# Reading a nanobody interface through its mutants

The starting design is a 119-residue nanobody modelled against a DUF3168 domain-containing protein from Bacillaceae. It sits with CDR1 and CDR2 around the target's C-terminal end, CDR2 also reaching a nearby loop, and CDR3 lying along a helix. Every structure and outcome here is a computed prediction, with no affinity measurement behind it.

Target sequence: MSEVINKLKTVVLNQVSSEIIESNPPFVEPIVSSVVYILTAPFDLKDAYEHATYDYTNDEFEVETVQVMNERLQQIMDTLETTPSSKLGKFIIKLYLNSLSELASISESWKHLYNEVTKCLQV

Starting nanobody: EVQLLESGGGLVQPGGSLRLSCAASGRTSSIIIMAWFRQAPGKERELVSEIINIGGTYYADSVKGRFTISRDNSKNTLYLQMNSLKPEDTAVYYCNAWIWDSYEDYYYWGQGTLVTVSS

Folding the sequences together gives this model.
């Protein structure tokens, strides 16, 4: 498993609250995997997994990156048979946004993505 | 703080149309999801439709093909176009906004607008 994927999974797991883990243990792993799938978009688009060294940041993201991340968010809602306003949908969105915020605190590239994603989500 | 003001409800015959509006004001830049809910007498409030800018739209099965959610960014206004109305669509319709702001989330509700579908 790529070091990048493992680091992204760790970031996501750190955002999971103990209350949600205890109340929804059968669903935690699919949800974490789904959020990681969104967060891997920058690396998928650059085919950069083999060159990632221990830094899950990417200094140059492809112009399509935010669009692919947004499409992936919609895809996981469909796959998990949920909607954004449901309890599960809001949990997914919180987990996703909190993970992006953590990445943005340690990387200017992720900070740029965080700003673009949150701008796109706003009504 | 976000304030939501619904309008456009009224009395309409079966098969008719109405357009609901929800004007949002205040800290609207933090709104992630906007939605329409409805509550018929003696029933629980139920989701009708929702929109997230990048995630597309959702419709309850009972309204698919008849209702269309949209928004006007320049006016911070959410719309629900309701066509082919049926008596079972009779309800108070509520606008709802979900805000995520730096690890906290908030819900805001409008006061509702009544839609009555009757012969």
């Amino acid at each position: 498993m790529s070091e990048v994927i493992n680091k992204l999974k760790t970031v996501v797991l750190n955002q999971v609250s103990s209350e949600i883990i205890e109340s929804n243990p059968p669903f935690v792993e699919p949800i974490v995997s789904s959020v990681v799938y969104i967060l891997t978009a920058p690396f998928d688009l650059k085919d950069a997994y083999e060159h990632a060294t221990y830094d899950y940041t990417n200094d140059e993201f492809e112009v399509e990156t935010v669009q692919v991340m947004n499409e992936r968010l919609q895809q996981i809602m469909d796959t998990l048979e949920t909607t954004p306003s449901s309890k599960l949908g809001k949990f997914i969105i919180k987990l996703y946004l909190n993970s992006l915020s953590e990445l943005a605190s340690i990387s200017e590239s992720w900070k740029h993505l965080y700003n673009e994603v949150t701008k796109c989500l706003q009504v | 703080e976000v304030q939501l003001l619904e309008s456009g409800g009224g009395l309409v015959q079966p098969g008719g149309s109405l357009r609901l509006s929800c004007a949002a004001s205040g800290r609207t830049s933090s709104i992630i999801i906007m939605a329409w809910f409805r509550q018929a007498p003696g029933k629980e409030r139920e989701l009708v439709s929702e929109i997230i800018n990048i995630g597309g739209t959702y419709y309850a099965d009972s309204v698919k093909g008849r209702f269309t959610i949209s928004r006007d960014n320049s006016k911070n206004t959410l719309y629900l176009q309701m066509n082919s109305l049926k008596p079972e669509d009779t309800a108070v319709y509520y606008c709802n906004a979900w805000i995520w702001d730096s690890y906290e989330d908030y819900y805001y509700w409008g006061q509702g607008t009544l839609v009555t579908v009757s012969s």

Residues are numbered sequentially along each chain, without an antibody numbering scheme. Every edit is in the nanobody, and each mutant is built on and compared with the reference, the best design so far.

## 1. What does I31L+I32W do at the target's C-terminus?

In CDR1, I31 rests against the target's last residue, V123, and the two share a backbone hydrogen bond. Neighboring I32 touches the target's L121. Predicted affinity falls with this pair of edits. The mutant has no reliable placement, so its contacts cannot be read. Tryptophan may be too bulky here, though either edit could be responsible.

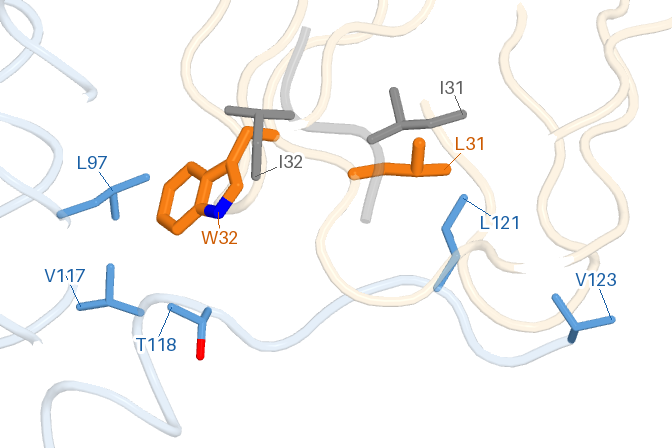
I31L+I32W near the target's L121 and V123, with old side chains in gray, new ones in orange and target residues in blue. Each close-up shows one of several predicted models, with close polar atoms joined by dashes; a bond that most other predictions lack is treated as absent in the text.

## 2. How does G55H fare at the edge of CDR2?

G55 only grazes the target's Q74. Histidine here is disfavored by the calculation, and the binding geometry becomes uncertain. Glycine allows backbone angles that strain other residues, so the cost may lie in the loop's shape, or simply in a lack of room.

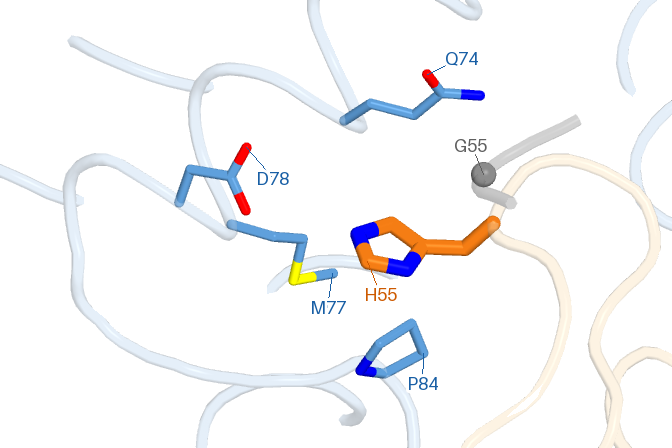
G55H with the target's Q74, M77, D78 and P84.

## 3. What about I31F+I32L?

The same CDR1 isoleucines, against the target's V123 and L121, now become phenylalanine and leucine. This mutant ranks far lower and yields no dependable model of the complex. Both CDR1 pairs keep the side chains hydrophobic while removing their β-branching, which suggests that shape matters here as well as greasiness.

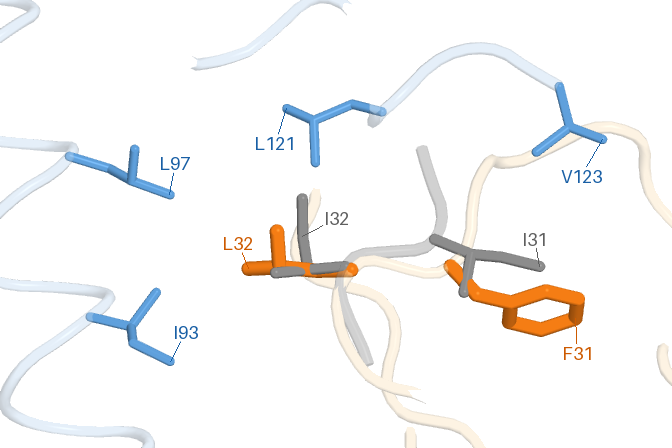
I31F+I32L with the target's I93, L97, L121 and V123.

## 4. What does W98V change along the helix?

W98 in CDR3 lies across the target's K90, I93 and K94. Swapping it for valine is expected to hurt badly, and the nanobody's position is no longer well defined. A broad indole ring can cover both an isoleucine and the hydrocarbon stems of lysines, a span that valine probably cannot reach.

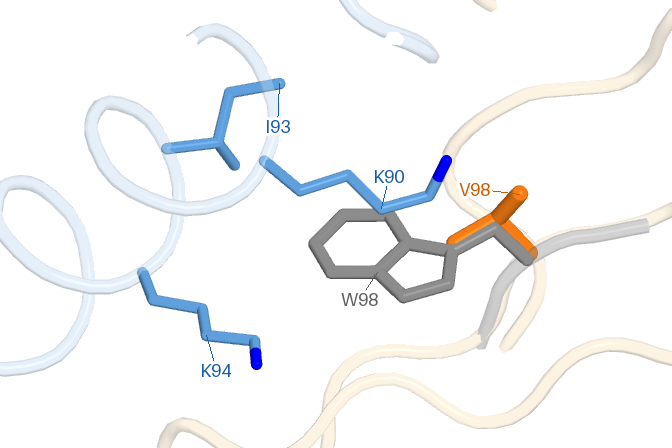
W98V, laid onto the earlier design's pose, with the target's K90, I93 and K94.

## 5. How do the charges of N53K+Y107D play out?

N53 in CDR2 hydrogen-bonds to the backbone of the target's C120 and Q122 and touches L121. Y107 in CDR3 leans on the target's K90. Predicted affinity rises sharply, and this mutant becomes the reference.

D107 forms a salt bridge with K90, while K53 lies along C120, L121 and Q122 without the asparagine's hydrogen bonds. At the target's S85, the nanobody's L47 gains contact and I33 loses it. The new charge pair is an attractive explanation, and lysine may also suit the partial negative charge at the end of the target's helix. Since the edits arrive together, neither can claim the credit.

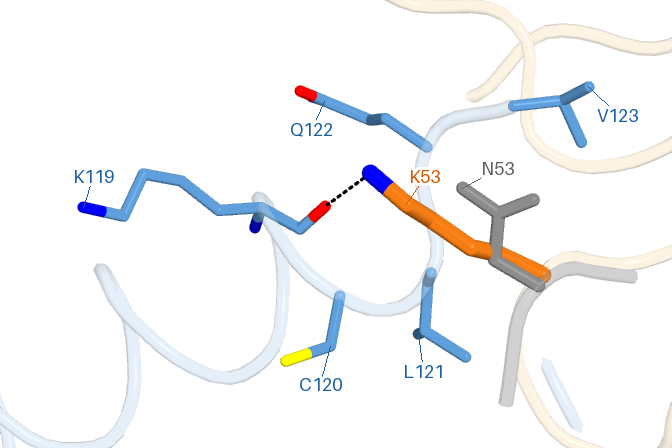
N53K with the target's K119, C120, L121, Q122 and V123.

## 6. What comes of S30N?

S30 in CDR1 makes only glancing contact with the target's Q122. With asparagine, predicted affinity is essentially unchanged, so the reference stays. N30 does hydrogen-bond to Q122, but a bond at the edge of an interface may do little more than replace one to water.

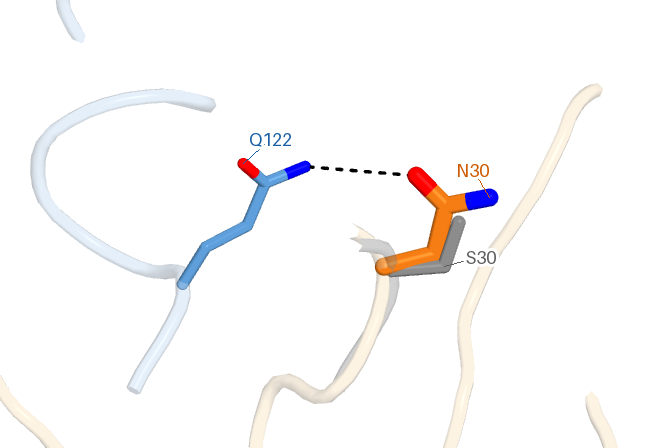
S30N beside the target's Q122.

## 7. What happens with E50L+I51W?

E50 in CDR2 sits against P84 and S85 in the target's loop, hydrogen-bonding to the side chain and backbone of S85. I51 just brushes the target's V123. The pair is predicted to destabilize the complex severely, leaving no trustworthy arrangement to inspect. Leucine cannot supply the glutamate's hydrogen bonds, and tryptophan may crowd the nanobody's own fold. Either could contribute.

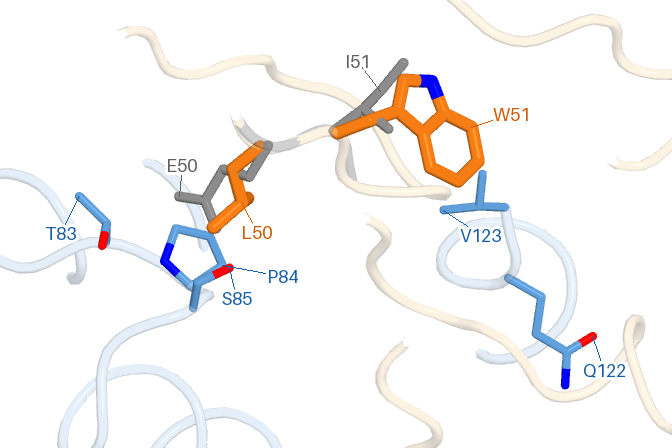
E50L+I51W, laid onto the earlier design's pose, with the target's T83, P84, S85, Q122 and V123.

## 8. Does the branch point matter in I54L?

I54 in CDR2 nestles among the target's N70, L73, C120 and L121, where two helices meet. Its isomer leucine ranks about the same and is not kept. L54 retains N70 and C120, lets go of L73 and L121, and makes a backbone hydrogen bond to the target's Q74. The gains and losses may roughly cancel.

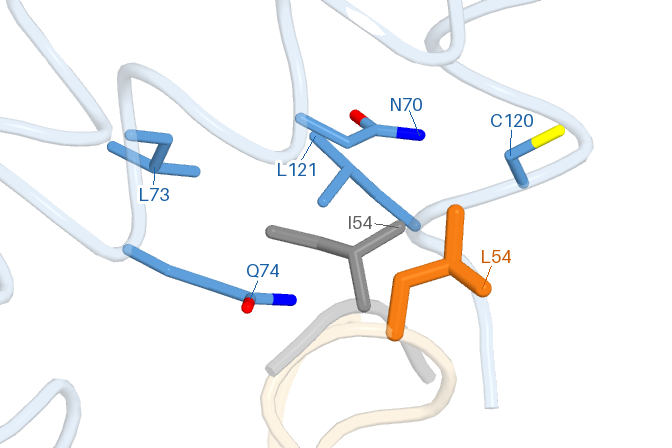
I54L among the target's N70, L73, Q74, C120 and L121.

## 9. Where does I31V+I54F land?

In the reference, I31 holds its backbone bond to the target's V123, and I54 sits between the two helices. The calculation shows no real preference between this mutant and the reference, which stays. V31 has no persistent target contact, F54 meets the target's N70, L73 and V117, and the nanobody's I32 picks up the target's L97. Position 54 seems to accept several hydrophobic shapes, although opposing effects of the two edits could be hidden.

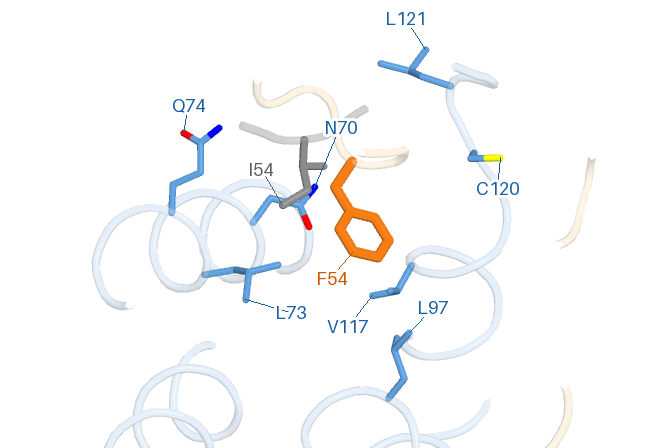
I54F with target residues including N70, L73, V117, C120 and L121.

## 10. What is the effect of E50L+Y103H?

E50 hydrogen-bonds to the target's S85. In CDR3, Y103 rests against the target's N98 and S101 and hydrogen-bonds to S101 and the backbone of E102. Together these edits are strongly disfavored, and the model cannot place the nanobody with confidence. E50L has now appeared in two large predicted losses, which casts suspicion on leucine beside this polar loop, but it is never tested alone.

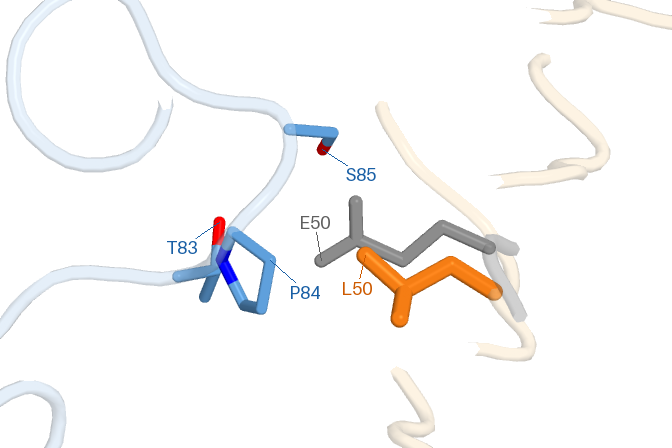
E50L with the target's T83, P84 and S85.

## 11. How does E50S sit against the loop?

Here E50 alone changes, trading the long acidic side chain that touches the target's P84 and S85 for a short hydroxyl. The edit is predicted to stabilize the complex and joins N53K+Y107D in the reference.

S50 still hydrogen-bonds to S85. The nanobody's I33 gains contact with the target's S85 and K90, and I31 settles against V123 again. In exchange, L47 leaves S85, S29 loses its backbone bond to the target's Q122, and K53 no longer lies against that residue. Serine probably keeps the useful polar contact while making room and avoiding the cost of burying a charge.

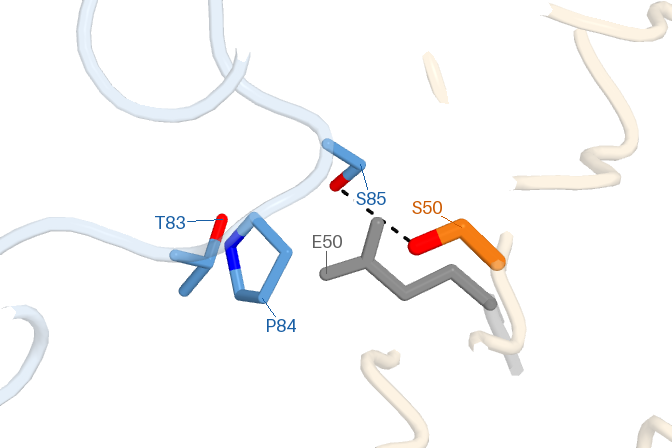
E50S next to the target's T83, P84 and S85.

## 12. What does K53I+I54L do to CDR2?

In the new reference, K53 touches the target's C120 and L121 and hydrogen-bonds to the backbone of K119 and Q122. I54 contacts the target's N70, Q74, C120 and L121, with a backbone bond to Q74. Predicted affinity drops steeply.

The nanobody shifts on the target. I53 keeps C120 and L121 but makes no hydrogen bonds, L54 touches the target's V117 and bonds to N70 through its backbone, and I31 loses its hold on V123. Because I54L alone was neutral in an earlier reference, K53I is the likelier cause: isoleucine's side chain has nothing to offer exposed backbone carbonyls.

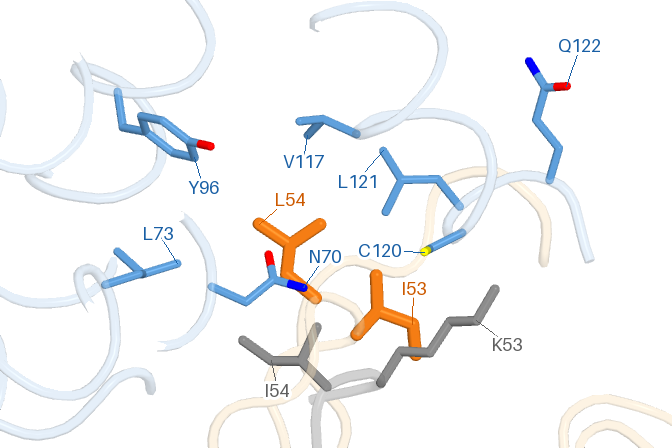
K53I+I54L with target residues including N70, V117, C120, L121 and Q122.

## 13. What follows from Y103Q?

Y103 now lies against the target's N98 and S101, hydrogen-bonding to S101 and to both the side chain and backbone of E102. With glutamine, the design ranks lower. Q103 keeps only the bond to S101. The nanobody's W100 also changes partners, giving up its bond to the target's N98 and trading close packing with Y114 for a hydrogen bond. The tyrosine ring may therefore brace W100 as well as covering the helix.

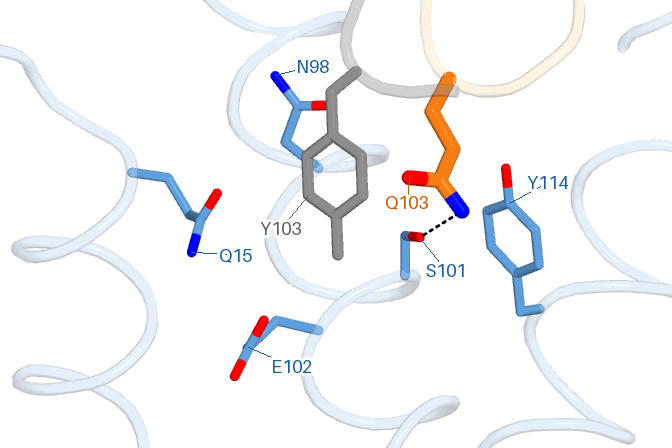
Y103Q with the target's Q15, N98, S101, E102 and Y114.

## 14. And Y103N+D105E?

Y103, which spans the target's N98, S101 and E102, becomes asparagine, while CDR3's D105, salt-bridged to the target's K94, becomes glutamate. The combination is expected to hurt. E105 preserves the salt bridge, and N103 hydrogen-bonds to the target's S101 and Y114, but W100 changes partners just as with Y103Q. That points toward the missing ring, without clearing D105E.

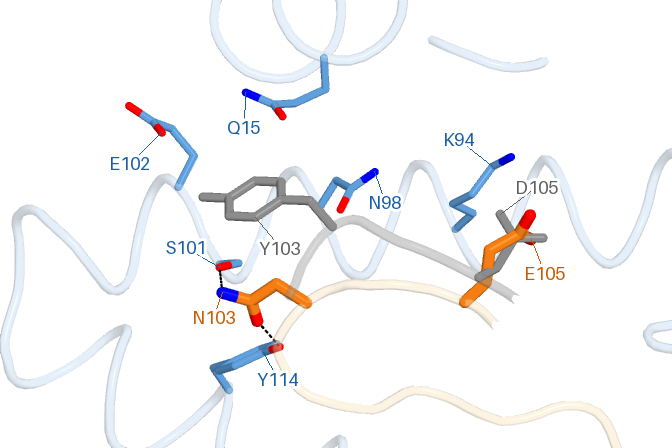
Y103N+D105E with target residues including K94, N98, S101, E102 and Y114.

## 15. How do the rings compare in W100F?

W100 in CDR3 contacts the target's K94, L97, S101 and Y114, hydrogen-bonds to N98, and makes a backbone bond to Q122. The calculation disfavors phenylalanine here. F100 touches K94, L97 and N98, but loses S101, Y114 and the hydrogen bonds. Tryptophan's wider ring and its NH donor both seem useful on this partly polar surface.

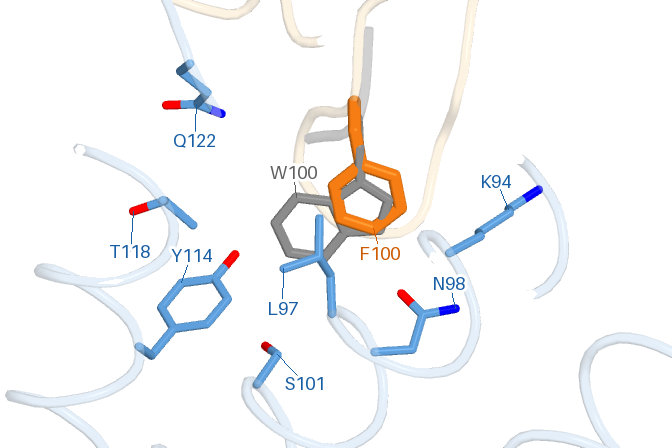
W100F with target residues including K94, L97, N98, S101, Y114 and Q122.

## 16. What does Y103A reveal?

Alanine replaces the ring and hydroxyl that Y103 sets against the target's N98, S101 and E102. Predicted affinity falls. A103 only skims the target's N98 and Y114, and W100 changes partners in the same way again. Glutamine and alanine both fall short, so a polar group alone apparently cannot stand in for tyrosine.

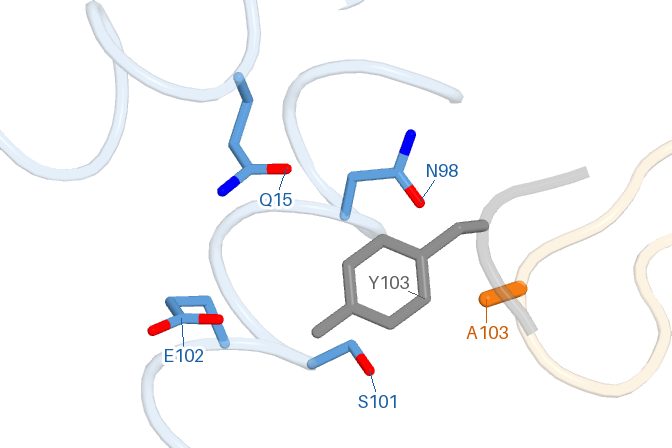
Y103A with the target's Q15, N98, S101 and E102.

## 17. How does the loop take I33V+S50R?

I33 in CDR1 touches the target's P84, S85 and K90, and S50 hydrogen-bonds to S85. This mutant ranks far below the reference, with no credible binding geometry. Arginine may crowd the loop and bring positive charge too near K90, while valine may leave a gap. The two effects cannot be separated.

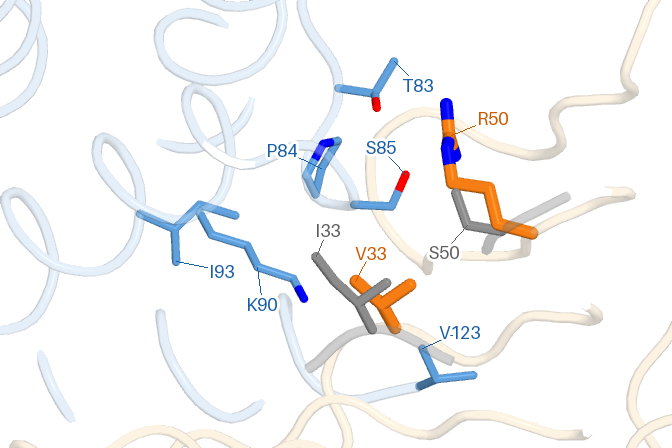
I33V+S50R with target residues including T83, P84, S85 and K90.

## What this target wants from a binder

The best design is mutant 11, carrying E50S+N53K+Y107D. It ranks far above the starting nanobody, and its interface is predicted with confidence.

Final nanobody: EVQLLESGGGLVQPGGSLRLSCAASGRTSSIIIMAWFRQAPGKERELVSSIIKIGGTYYADSVKGRFTISRDNSKNTLYLQMNSLKPEDTAVYYCNAWIWDSYEDYDYWGQGTLVTVSS

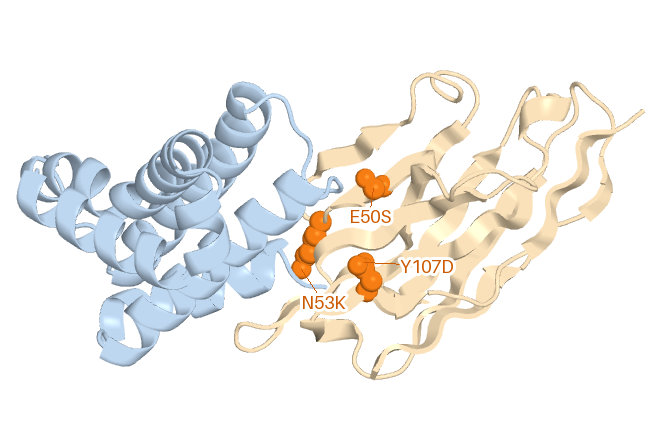
The whole final complex, with the target in pale blue, the nanobody in pale orange and the side chains that differ from the start as orange spheres.

Along the target's helix from K90 to E102, the predictions favor large aromatics in CDR3: W98, W100 and Y103. Every smaller replacement tried for them is expected to hurt. Beside them, the acidic D105 and D107 pair with the target's K94 and K90.

At the target's S85 loop, the calculation prefers a small hydrogen-bonding residue at nanobody position 50, with I33 close alongside. Mutants carrying leucine or arginine at 50 rank far lower, though always with a second edit.

At the target's C-terminal end, the predictions favor K53, which can hydrogen-bond to exposed backbone and whose gain is shared with D107. Position 54 accommodates several hydrophobic side chains, and an extra hydrogen bond from position 30 brings no predicted benefit. The changes to avoid here are a hydrophobic residue at 53 (tested only with I54L), histidine in place of G55, and paired swaps that add aromatic bulk at I31 or I32.